# Substitutions in an antibody Fv against a secreted Streptomyces protein

The starting design was an antibody Fv modelled with both variable domains resting on a loop-rich surface of a secreted Streptomyces protein, whose sequence here may represent just one domain. All structures and outcomes were computed, and none was measured.

Target: MKKTVIAALGLALATGSLITAPTASAAQLGAASVDCDTWKSSGAPYTGYAKCTGMLPHPLEAAKVKVTCIDPRGNKWEIYGKAVGNGKTSSAKCSDNPNVGIYKVGVERVRL

Starting design: VH: EVTLKESGPALVKPTQTLTLTCTFSGFSLSTDPTAVGWIRQPPGKALEWLANISLLDVKRYNPSLKNRLTISKDTSKNQVVLTMTNMDPVDTATYYCARIGKEGRMVWGQGTMVTVSS VL: DIQMTQSPSSLSASVGDRVTITCLASEDIDDYLAWYQQKPGKAPKLLIYAADKLESGVPSRFSGSGSGTDYTLTISSLQPEDFATYYCQQSQSGSFTFGGGTKVEIK

Predicted complex (target, then binder):
């Protein structure tokens, strides 16, 4: 009657540990040991990148780069790259216009 | 050795709901990093993906059929169940289940023919 | 939703011919592309995964290439047992869409 829930968190780099309940469905617990790196191109057209390792294999888990773009007027918007699996790089280009830059680069973990 | 076997009715009348069961062995949807999917193929026609369900209980459906499909799993029985509502003669096809592994690699069951007619 | 356009829909070839089959994805699928062979009355058989990786037990005359949106299956020297229908399939988005198939027939 009681279910033990094991969640692979959709966000990168959980710091907590989960404790399995006894006798329920096989339960997976503990902090995901996922390591993600983000970076950006040194020049235009400005592109953000993310690469993660330690996820369950594609297509179960994936990560996509989340790029906050910014124009010369200070307007910001977010774009995403494709969701990719372990060791693959997700990228997203803000614009072909060299005056559009990157405010920050993040990563969003997803379950496929 | 991974095996999958489809079971369900061979004949369904128009408007009825089809229920198909995939019974598998050689892996576990409670512990293995895999998924199970359903694919159909009308006689003489192309393969069409229907739905899949993963270890993480993530469900995906073919958008053109999403209102008619429901997928579920019973990990204790090594089974995945697909239901498809409002069947029509155009839904006559061979229905396959498949284990979806790393990088989307599929191992297929033998398929089961479902005929939809009055 | 990612559409897969496979061409040609059929072709005629002789034993020993080099055969190429192409798939175009409606958006970048980042090498999450597989090729399947299907003979009449049988379930599909995996040939190539991750765009260019040969499945164990598949003859080396089969190869895959391409990137982004454009992918190709090549059979370097067609054998009698290769007359079949071939399908590409993407898995990038966590949904799976197949190309329309290419029937390879004896000339």
């Amino acid at each position: 009657m009681k279910k033990t829930v094991i969640a692979a968190l959709g966000l990168a780099l959980a710091t907590g540990s989960l404790i399995t309940a006894p006798t329920a469905s096989a339960a997976q617990l503990g902090a995901a040991s996922v390591d993600c790196d983000t970076w950006k191109s040194s020049g235009a057209p400005y592109t953000g990148y993310a690469k993660c390792t330690g996820m369950l294999p594609h297509p179960l888990e994936a990560a996509k780069v989340k790029v906050t773009c910014i124009d010369p007027r200070g307007n910001k918007w977010e774009i995403y790259g494709k969701a990719v699996g372990n060791g693959k790089t997700s990228s997203a280009k803000c614009s072909d216009n060299p005056n559009v830059g990157i405010y920050k680069v993040g990563v969003e973990r997803v379950r496929l | 050795e991974v095996t999958l076997k489809e079971s369900g009715p061979a004949l369904v009348k128009p408007t009825q709901t089809l229920t198909l069961t995939c019974t598998f062995s050689g892996f576990s949807l409670s512990t293995d990093p895999t998924a199970v999917g359903w694919i159909r193929q009308p006689p003489g026609k192309a393969l069409e993906w229907l739905a899949n369900i993963s270890l993480l209980d993530v469900k995906r459906y073919n958008p053109s059929l999403k209102n008619r499909l429901t997928i579920s799993k019973d990990t204790s029985k090594n089974q995945v169940v697909l239901t498809m509502t409002n069947m029509d003669p155009v839904d006559t096809a061979t229905y396959y289940c498949a284990r979806i592994g790393k990088e989307g690699r599929m191992v297929w069951g033998q398929g089961t023919m479902v005929t939809v007619s009055s | 939703d990612i559409q897969m356009t496979q061409s040609p829909s059929s072709l005629s070839a002789s034993v020993g011919d080099r055969v190429t089959i192409t798939c175009l994805a409606s958006e970048d699928i980042d090498d999450y592309l597989a090729w399947y062979q299907q003979k009449p009355g049988k379930a599909p058989k995996l040939l190539i995964y991750a765009a260019d990786k040969l499945e164990s037990g598949v003859p080396s005359r089969f190869s895959g290439s391409g990137s982004g949106t454009d992918y190709t299956l090549t059979i370097s020297s067609l054998q009698p047992e290769d007359f079949a229908t071939y399908y590409c399939q993407q898995s990038q988005s966590g949904s799976f869409t197949f190309g329309g198939g290419t029937k390879v027939e004896i000339k």

Numbering runs sequentially along each chain and follows no antibody scheme. The heavy chain lay against target L56, P57 and H58 and the terminal residues R111 and L112. The light chain also reached target H58 and covered the loop from K82 to K88. Each variant was compared with the parent, meaning the best design up to that point.

1. The first variant combined heavy-chain K102->F + light-chain D30->W + S91->H. K102 had rested on target P57, D30 had a backbone hydrogen bond to target K88, and S91 had grazed target H58 and P59. The combination was predicted to impair binding. W30 engaged target G81 and K82 instead, and light-chain E27 lost its salt bridge to K82, suggesting that the bulky indole disturbed a polar network.

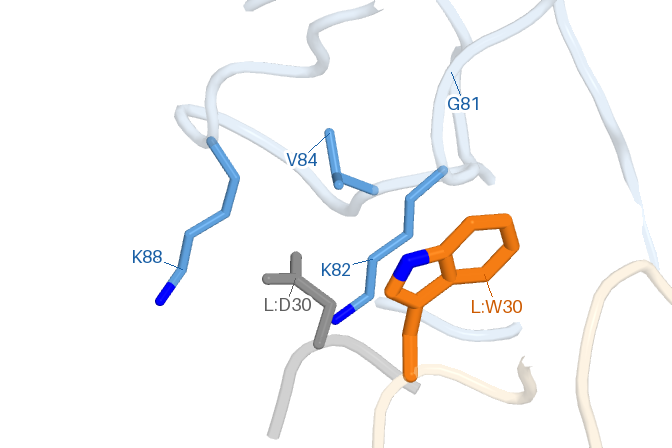
Light-chain D30->W, with the old side chain gray, the new one orange, and target G81, K82, V84 and K88 blue. Here and below, any dashes link polar atoms that lie close in one sampled model; the discussion ignores those that don't recur across predictions.

2. Heavy-chain L56->G + V58->I + I100->M replaced a leucine touching target L56 and R111, a valine touching R111 and L112, and an isoleucine near P59. Predicted binding was impaired. I58 kept the valine's contacts and M100 reached target P59, but G56 made no lasting contact. Losing the leucine's nonpolar surface may have outweighed any gain.

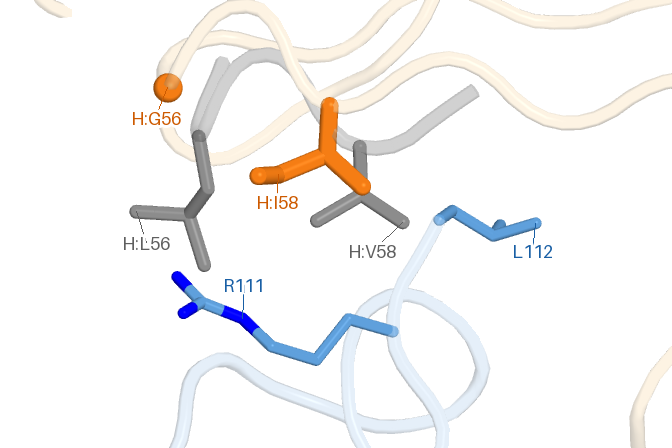
Heavy-chain V58->I + L56->G near target R111 and L112, with the parent overlaid on the new pose.

3. Next came heavy-chain L56->Q + light-chain Y32->S. The leucine had contacted target L56 and R111, while the tyrosine had lain against target H58 and K88 and hydrogen-bonded to the G85 backbone. The pair was predicted to impair binding. Q56 retained only target L56, and S32 merely brushed H58, probably being too short to stand in for an aromatic ring.

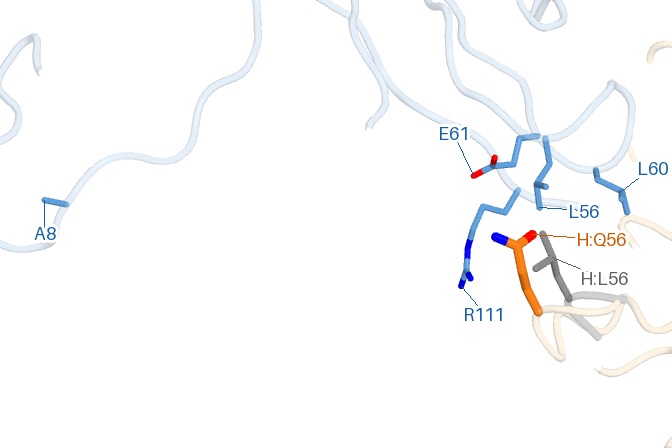
Heavy-chain L56->Q beside target L56, L60, E61 and R111.

4. Heavy-chain G104->L + light-chain D28->Q altered marginal contacts, the first with target H58 and P59 and the second with K82. Binding was expected to suffer. Q28 hydrogen-bonded to the target Y80 backbone, but L104 added little, and heavy-chain packing on target R111 and L112 diminished, perhaps because the Fv shifted.

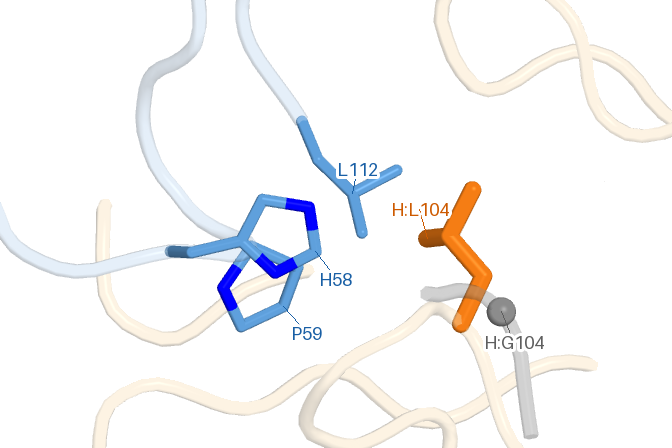
Heavy-chain G104->L near target H58, P59 and L112, with the parent overlaid.

5. In heavy-chain P33->V + light-chain D31->W, the proline had sat against target P57 and the aspartate had skimmed K88. These substitutions were predicted to impair binding severely. No reliable placement of the Fv emerged, so contacts could not explain the result, although losing proline's rigidity may have contributed.

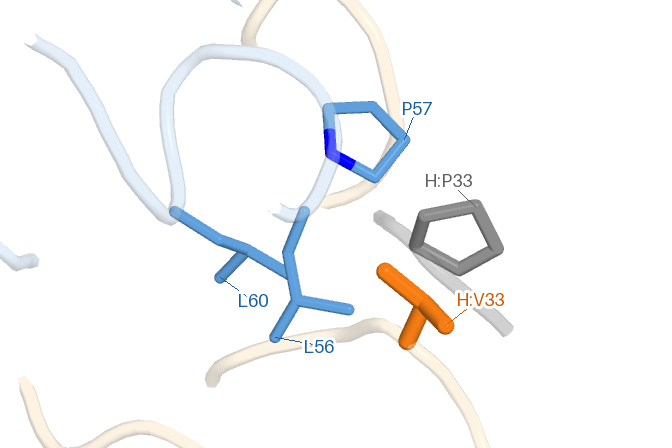
Heavy-chain P33->V with target L56, P57 and L60.

6. Heavy-chain G104->D added a side chain where glycine had scarcely reached target H58 and P59. This was predicted to improve binding, and the variant became the parent. D104 packed against both residues and hydrogen-bonded to H58. A short carboxylate can accept a hydrogen bond from histidine, which plausibly accounted for the gain.

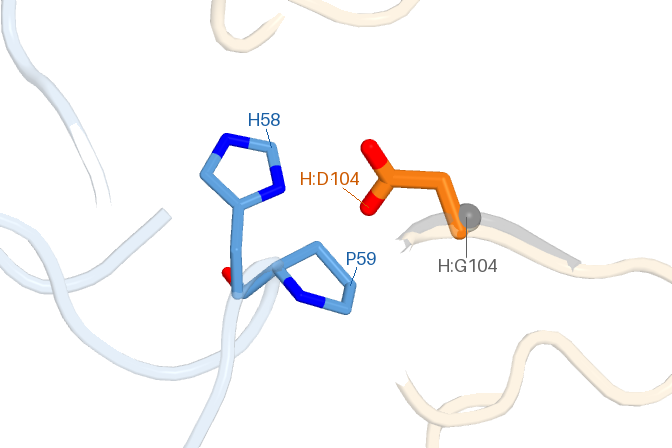
Heavy-chain G104->D beside target H58 and P59.

7. Heavy-chain D104->I + light-chain D30->E replaced the aspartates bonded to target H58 and K88, respectively. The prediction was for impaired binding. E30 lay against target K82 and V84, and I104 against P59, but both hydrogen bonds disappeared. The remaining packing apparently did not make up for them.

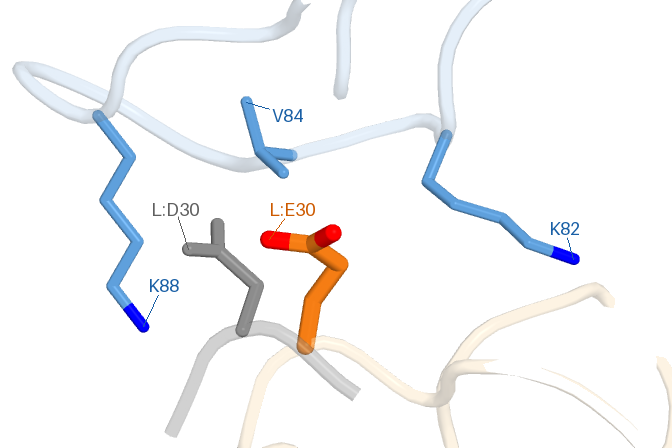
Light-chain D30->E among target K82, V84 and K88.

8. Light-chain Q92->D changed a glutamine that had leaned on target K82 and hydrogen-bonded to the A83 backbone. This one substitution was predicted to impair binding greatly, leaving no dependable pose. Aspartate is shorter and lacks glutamine's amide donor, so it probably could not maintain the bond, however suitable its charge looked beside a lysine.

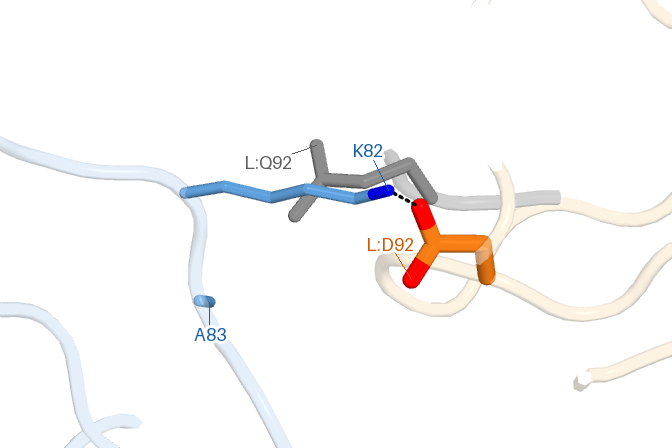
Light-chain Q92->D with target K82 and A83.

9. Heavy-chain L56->G + E103->S followed. In this parent the leucine had touched target L56, L60 and R111, and E103 had bonded to target H58 backbone to backbone. A large impairment of binding was predicted, and the Fv's position became uncertain. Lost packing and an altered CDR-H3 shape were both possible causes.

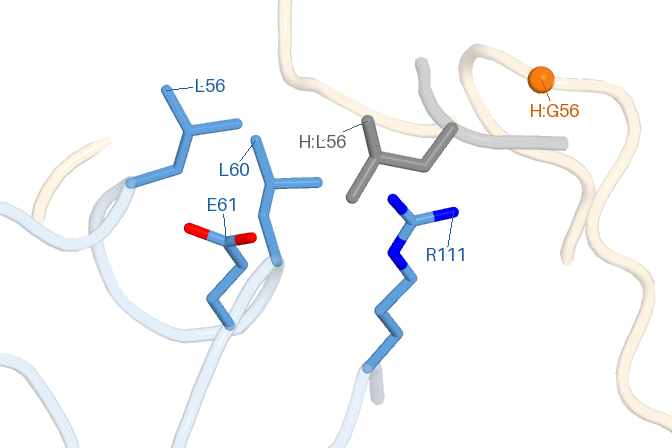
Heavy-chain L56->G, laid onto the parent's pose, near target L56, L60, E61 and R111.

10. Heavy-chain P33->W + E103->Y put aromatic rings at the positions contacting target P57 and the H58 backbone. Modelled binding was sharply impaired. The rings may have crowded this target loop, but there was no trustworthy complex in which to check.

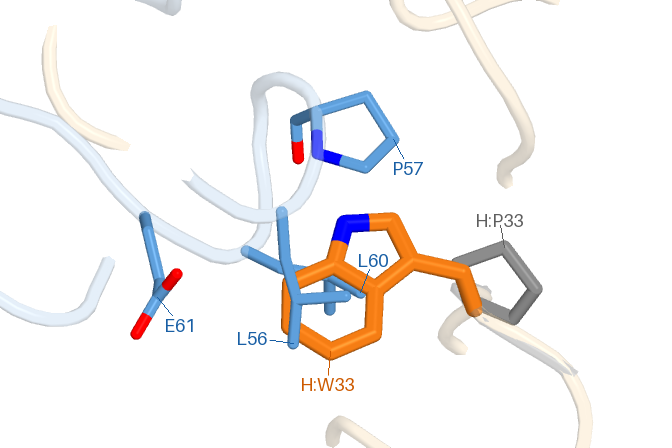
Heavy-chain P33->W, laid onto the parent's pose, near target L56, P57, L60 and E61.

11. Heavy-chain L55->F + D104->G enlarged a leucine grazing target L60 and removed the side chain bonded to H58. Together they were predicted to impair binding. F55 reached target A26, L56 and L60, but the H58 bond vanished, as did heavy-chain P33 packing on P57 and I100 packing on P59. Those losses seemingly outweighed the ring's new contacts.

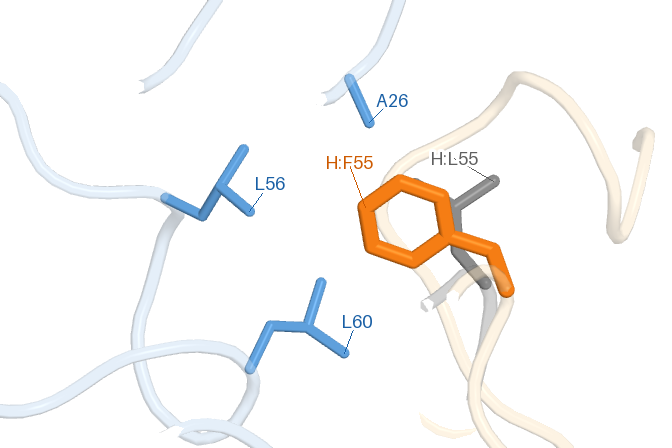
Heavy-chain L55->F near target A26, L56 and L60, with the parent overlaid.

12. This variant carried heavy-chain L56->I + G101->Y + light-chain I29->V. The leucine had contacted target L56, L60 and R111, G101 had bordered H58 and P59, and I29 had no stable contact. Predicted binding was essentially unchanged, and the parent was kept. I56 held only target R111, Y101 remained marginal, and heavy-chain R60 and E103 lost their hydrogen bonds. The contacts did not explain this tolerance.

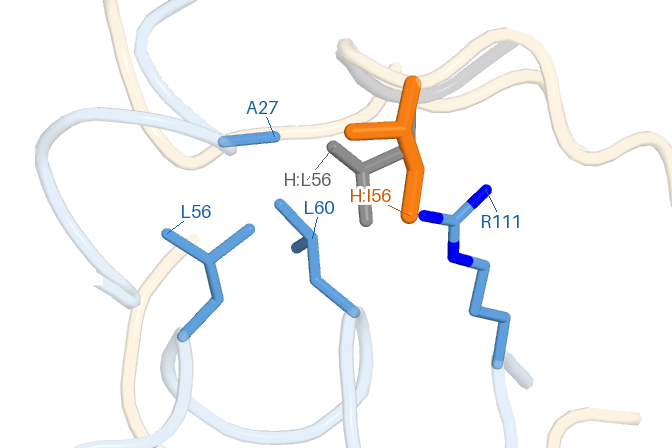
Heavy-chain L56->I near target A27, L56, L60 and R111, with the parent overlaid.

13. Heavy-chain D104->G + light-chain G94->P + S95->Q changed the aspartate bonded to target H58, a glycine near L112 and a serine without steady contact. The set was predicted to impair binding. P94 met target V110, and light-chain D30 gained a salt bridge to K82. These and other additions may not have offset the lost bonds to target H58 and K88.

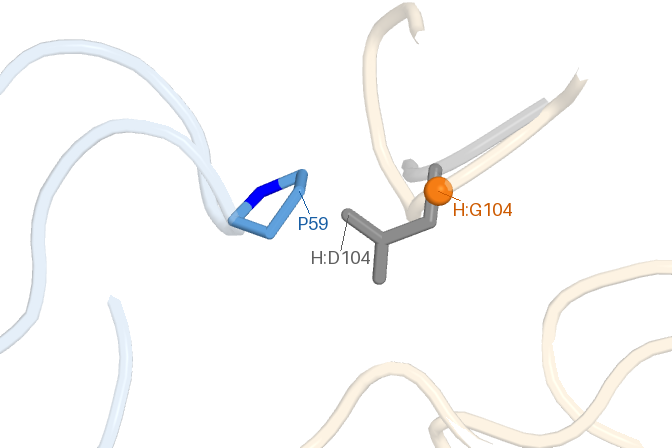
Heavy-chain D104->G beside target P59, with the parent overlaid.

14. In heavy-chain S30->N + K102->D + light-chain D30->Q, the serine had made no lasting contact, the lysine had rested on target P57, and the aspartate had bonded through its backbone to K88. Binding was predicted to improve, so all three were carried forward. N30 stayed clear, D102 kept the P57 contact, and Q30 added packing on target K82 and V84 while preserving the K88 bond. That packing, or less positive charge in CDR-H3, may have helped, but neither was isolated.

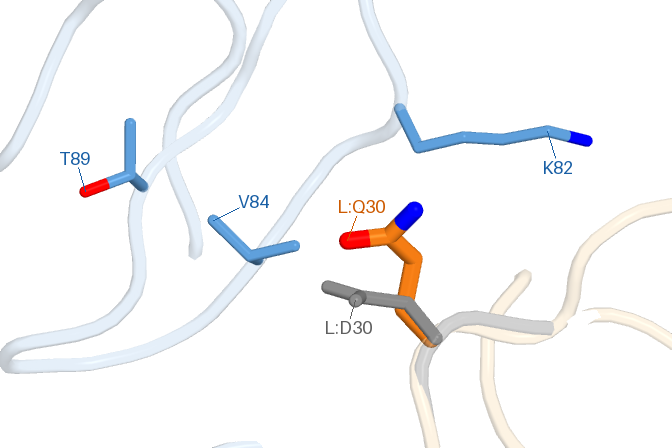
Light-chain D30->Q near target K82, V84 and T89, with the previous parent overlaid.

15. Heavy-chain R60->K replaced an arginine hydrogen-bonded to the target R111 backbone. It left predicted binding about the same and was not retained. K60 lay against target L112 instead, suggesting an even trade of contacts.

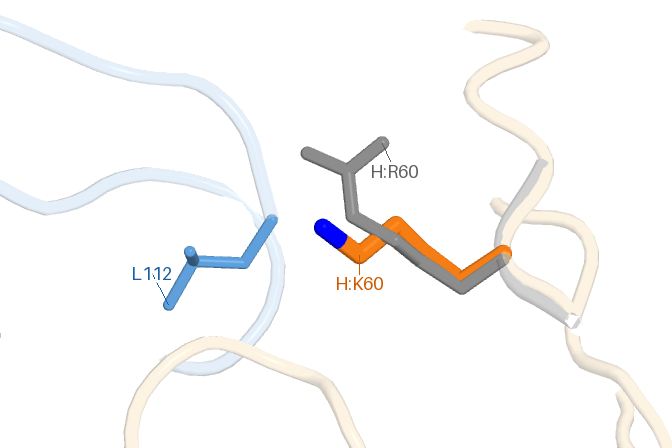
Heavy-chain R60->K beside target L112, with the parent overlaid.

16. Heavy-chain P33->A + S54->T altered the proline on target P57 and a serine just reaching L60. The pair was predicted to impair binding severely, with no well-defined complex. Alanine is unlikely to cause crowding, so losing the proline ring was a plausible cause, though the threonine could also have contributed.

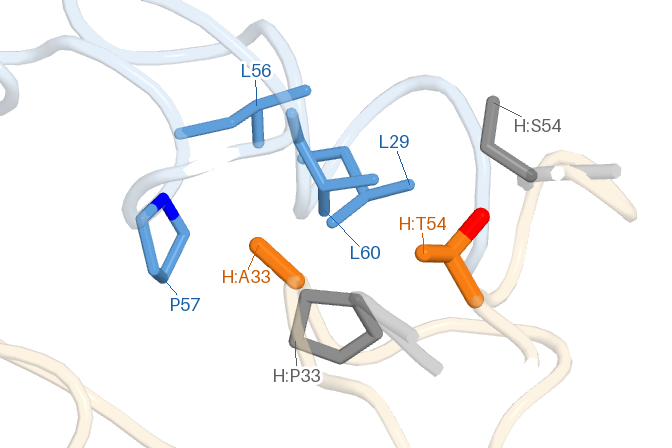
Heavy-chain P33->A + S54->T with target L29, L56, P57 and L60.

17. Heavy-chain D104->G + light-chain S93->D replaced the aspartate engaging target H58 and P59 and a serine skimming L112. This variant was predicted to improve binding and became the parent. Contacts offered no explanation, since G104 gave up the H58 bond and D93 remained peripheral. Because the reversion to glycine had fared worse with other partners, longer-range attraction between D93 and the target's basic residues was one untested possibility.

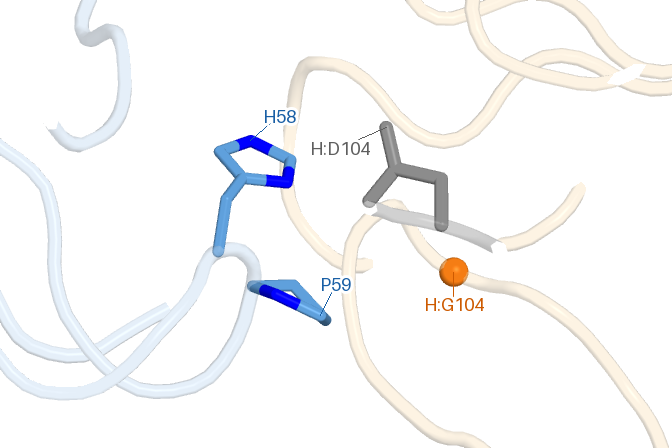
Heavy-chain D104->G with target H58 and P59.

18. Heavy-chain P33->E + light-chain Q30->D + Q92->M changed residues contacting, respectively, target P57; K82, V84 and K88; and H58, K82 and A83. Predicted binding was greatly impaired. E33 touched target L56 and P57, but D30 lost the packing on K82 and V84, and M92 lost the A83 bond. Those losses, along with a charge beside nonpolar residues, probably shared the blame.

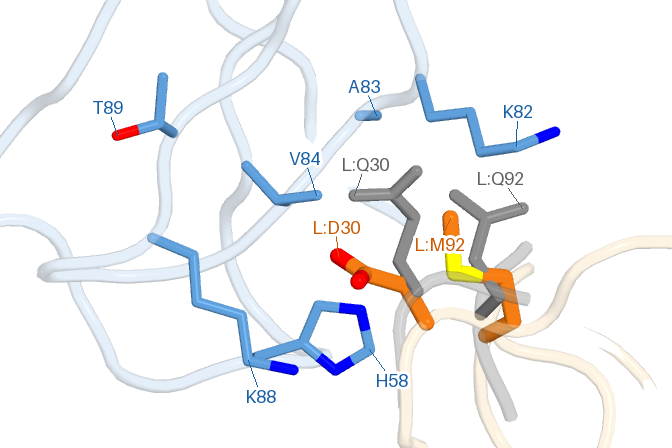
Light-chain Q92->M + Q30->D among target H58, K82, A83, V84 and K88.

The best design overall was variant 17, predicted to bind far better than the start. It carried heavy-chain S30->N + K102->D + light-chain D30->Q + S93->D, with heavy-chain position 104 back at glycine, and its interface was modelled with confidence.

Final design: VH: EVTLKESGPALVKPTQTLTLTCTFSGFSLNTDPTAVGWIRQPPGKALEWLANISLLDVKRYNPSLKNRLTISKDTSKNQVVLTMTNMDPVDTATYYCARIGDEGRMVWGQGTMVTVSS VL: DIQMTQSPSSLSASVGDRVTITCLASEDIQDYLAWYQQKPGKAPKLLIYAADKLESGVPSRFSGSGSGTDYTLTISSLQPEDFATYYCQQSQDGSFTFGGGTKVEIK

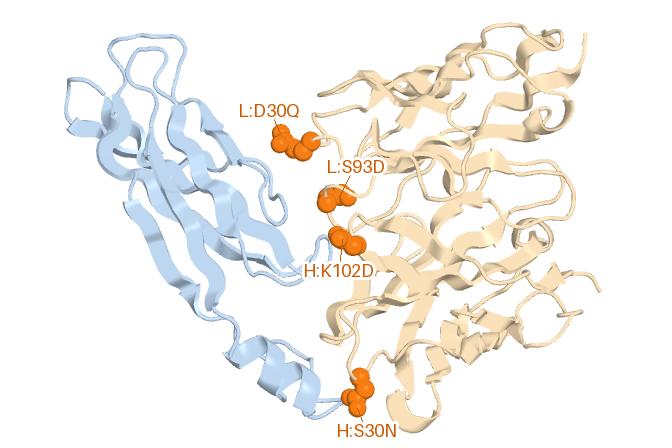
The final complex, with the target pale blue, the Fv pale orange and side chains differing from the start as orange spheres.

On the target loop from K82 to K88, the predictions favored side chains combining packing with hydrogen bonding: glutamine at light-chain positions 30 and 92 and tyrosine at 32, alongside the acidic E27 paired with target K82. The evidence was clearest for Q92, where aspartate alone caused a large predicted loss.

Around target L56 to P59 and R111, they favored nonpolar packing from heavy-chain P33, L56, V58 and I100, with the E103 backbone bonded to target H58. Every variant lacking P33 fared far worse, although each carried other substitutions. Heavy-chain position 56 tolerated isoleucine in one combination, whereas variants with glycine or glutamine there lost ground, and position 60 accepted arginine or lysine. At heavy-chain 104, aspartate helped on its own but proved dispensable, while leucine and isoleucine appeared only in poorer variants.

Each predicted improvement introduced an aspartate, at heavy-chain 104 or 102 or light-chain 93, but placement mattered. The predictions favored such acidic residues around an intact set of core contacts, and argued against replacing heavy-chain P33, shortening light-chain Y32 or Q92, or adding aromatic bulk, which featured in no improved variant.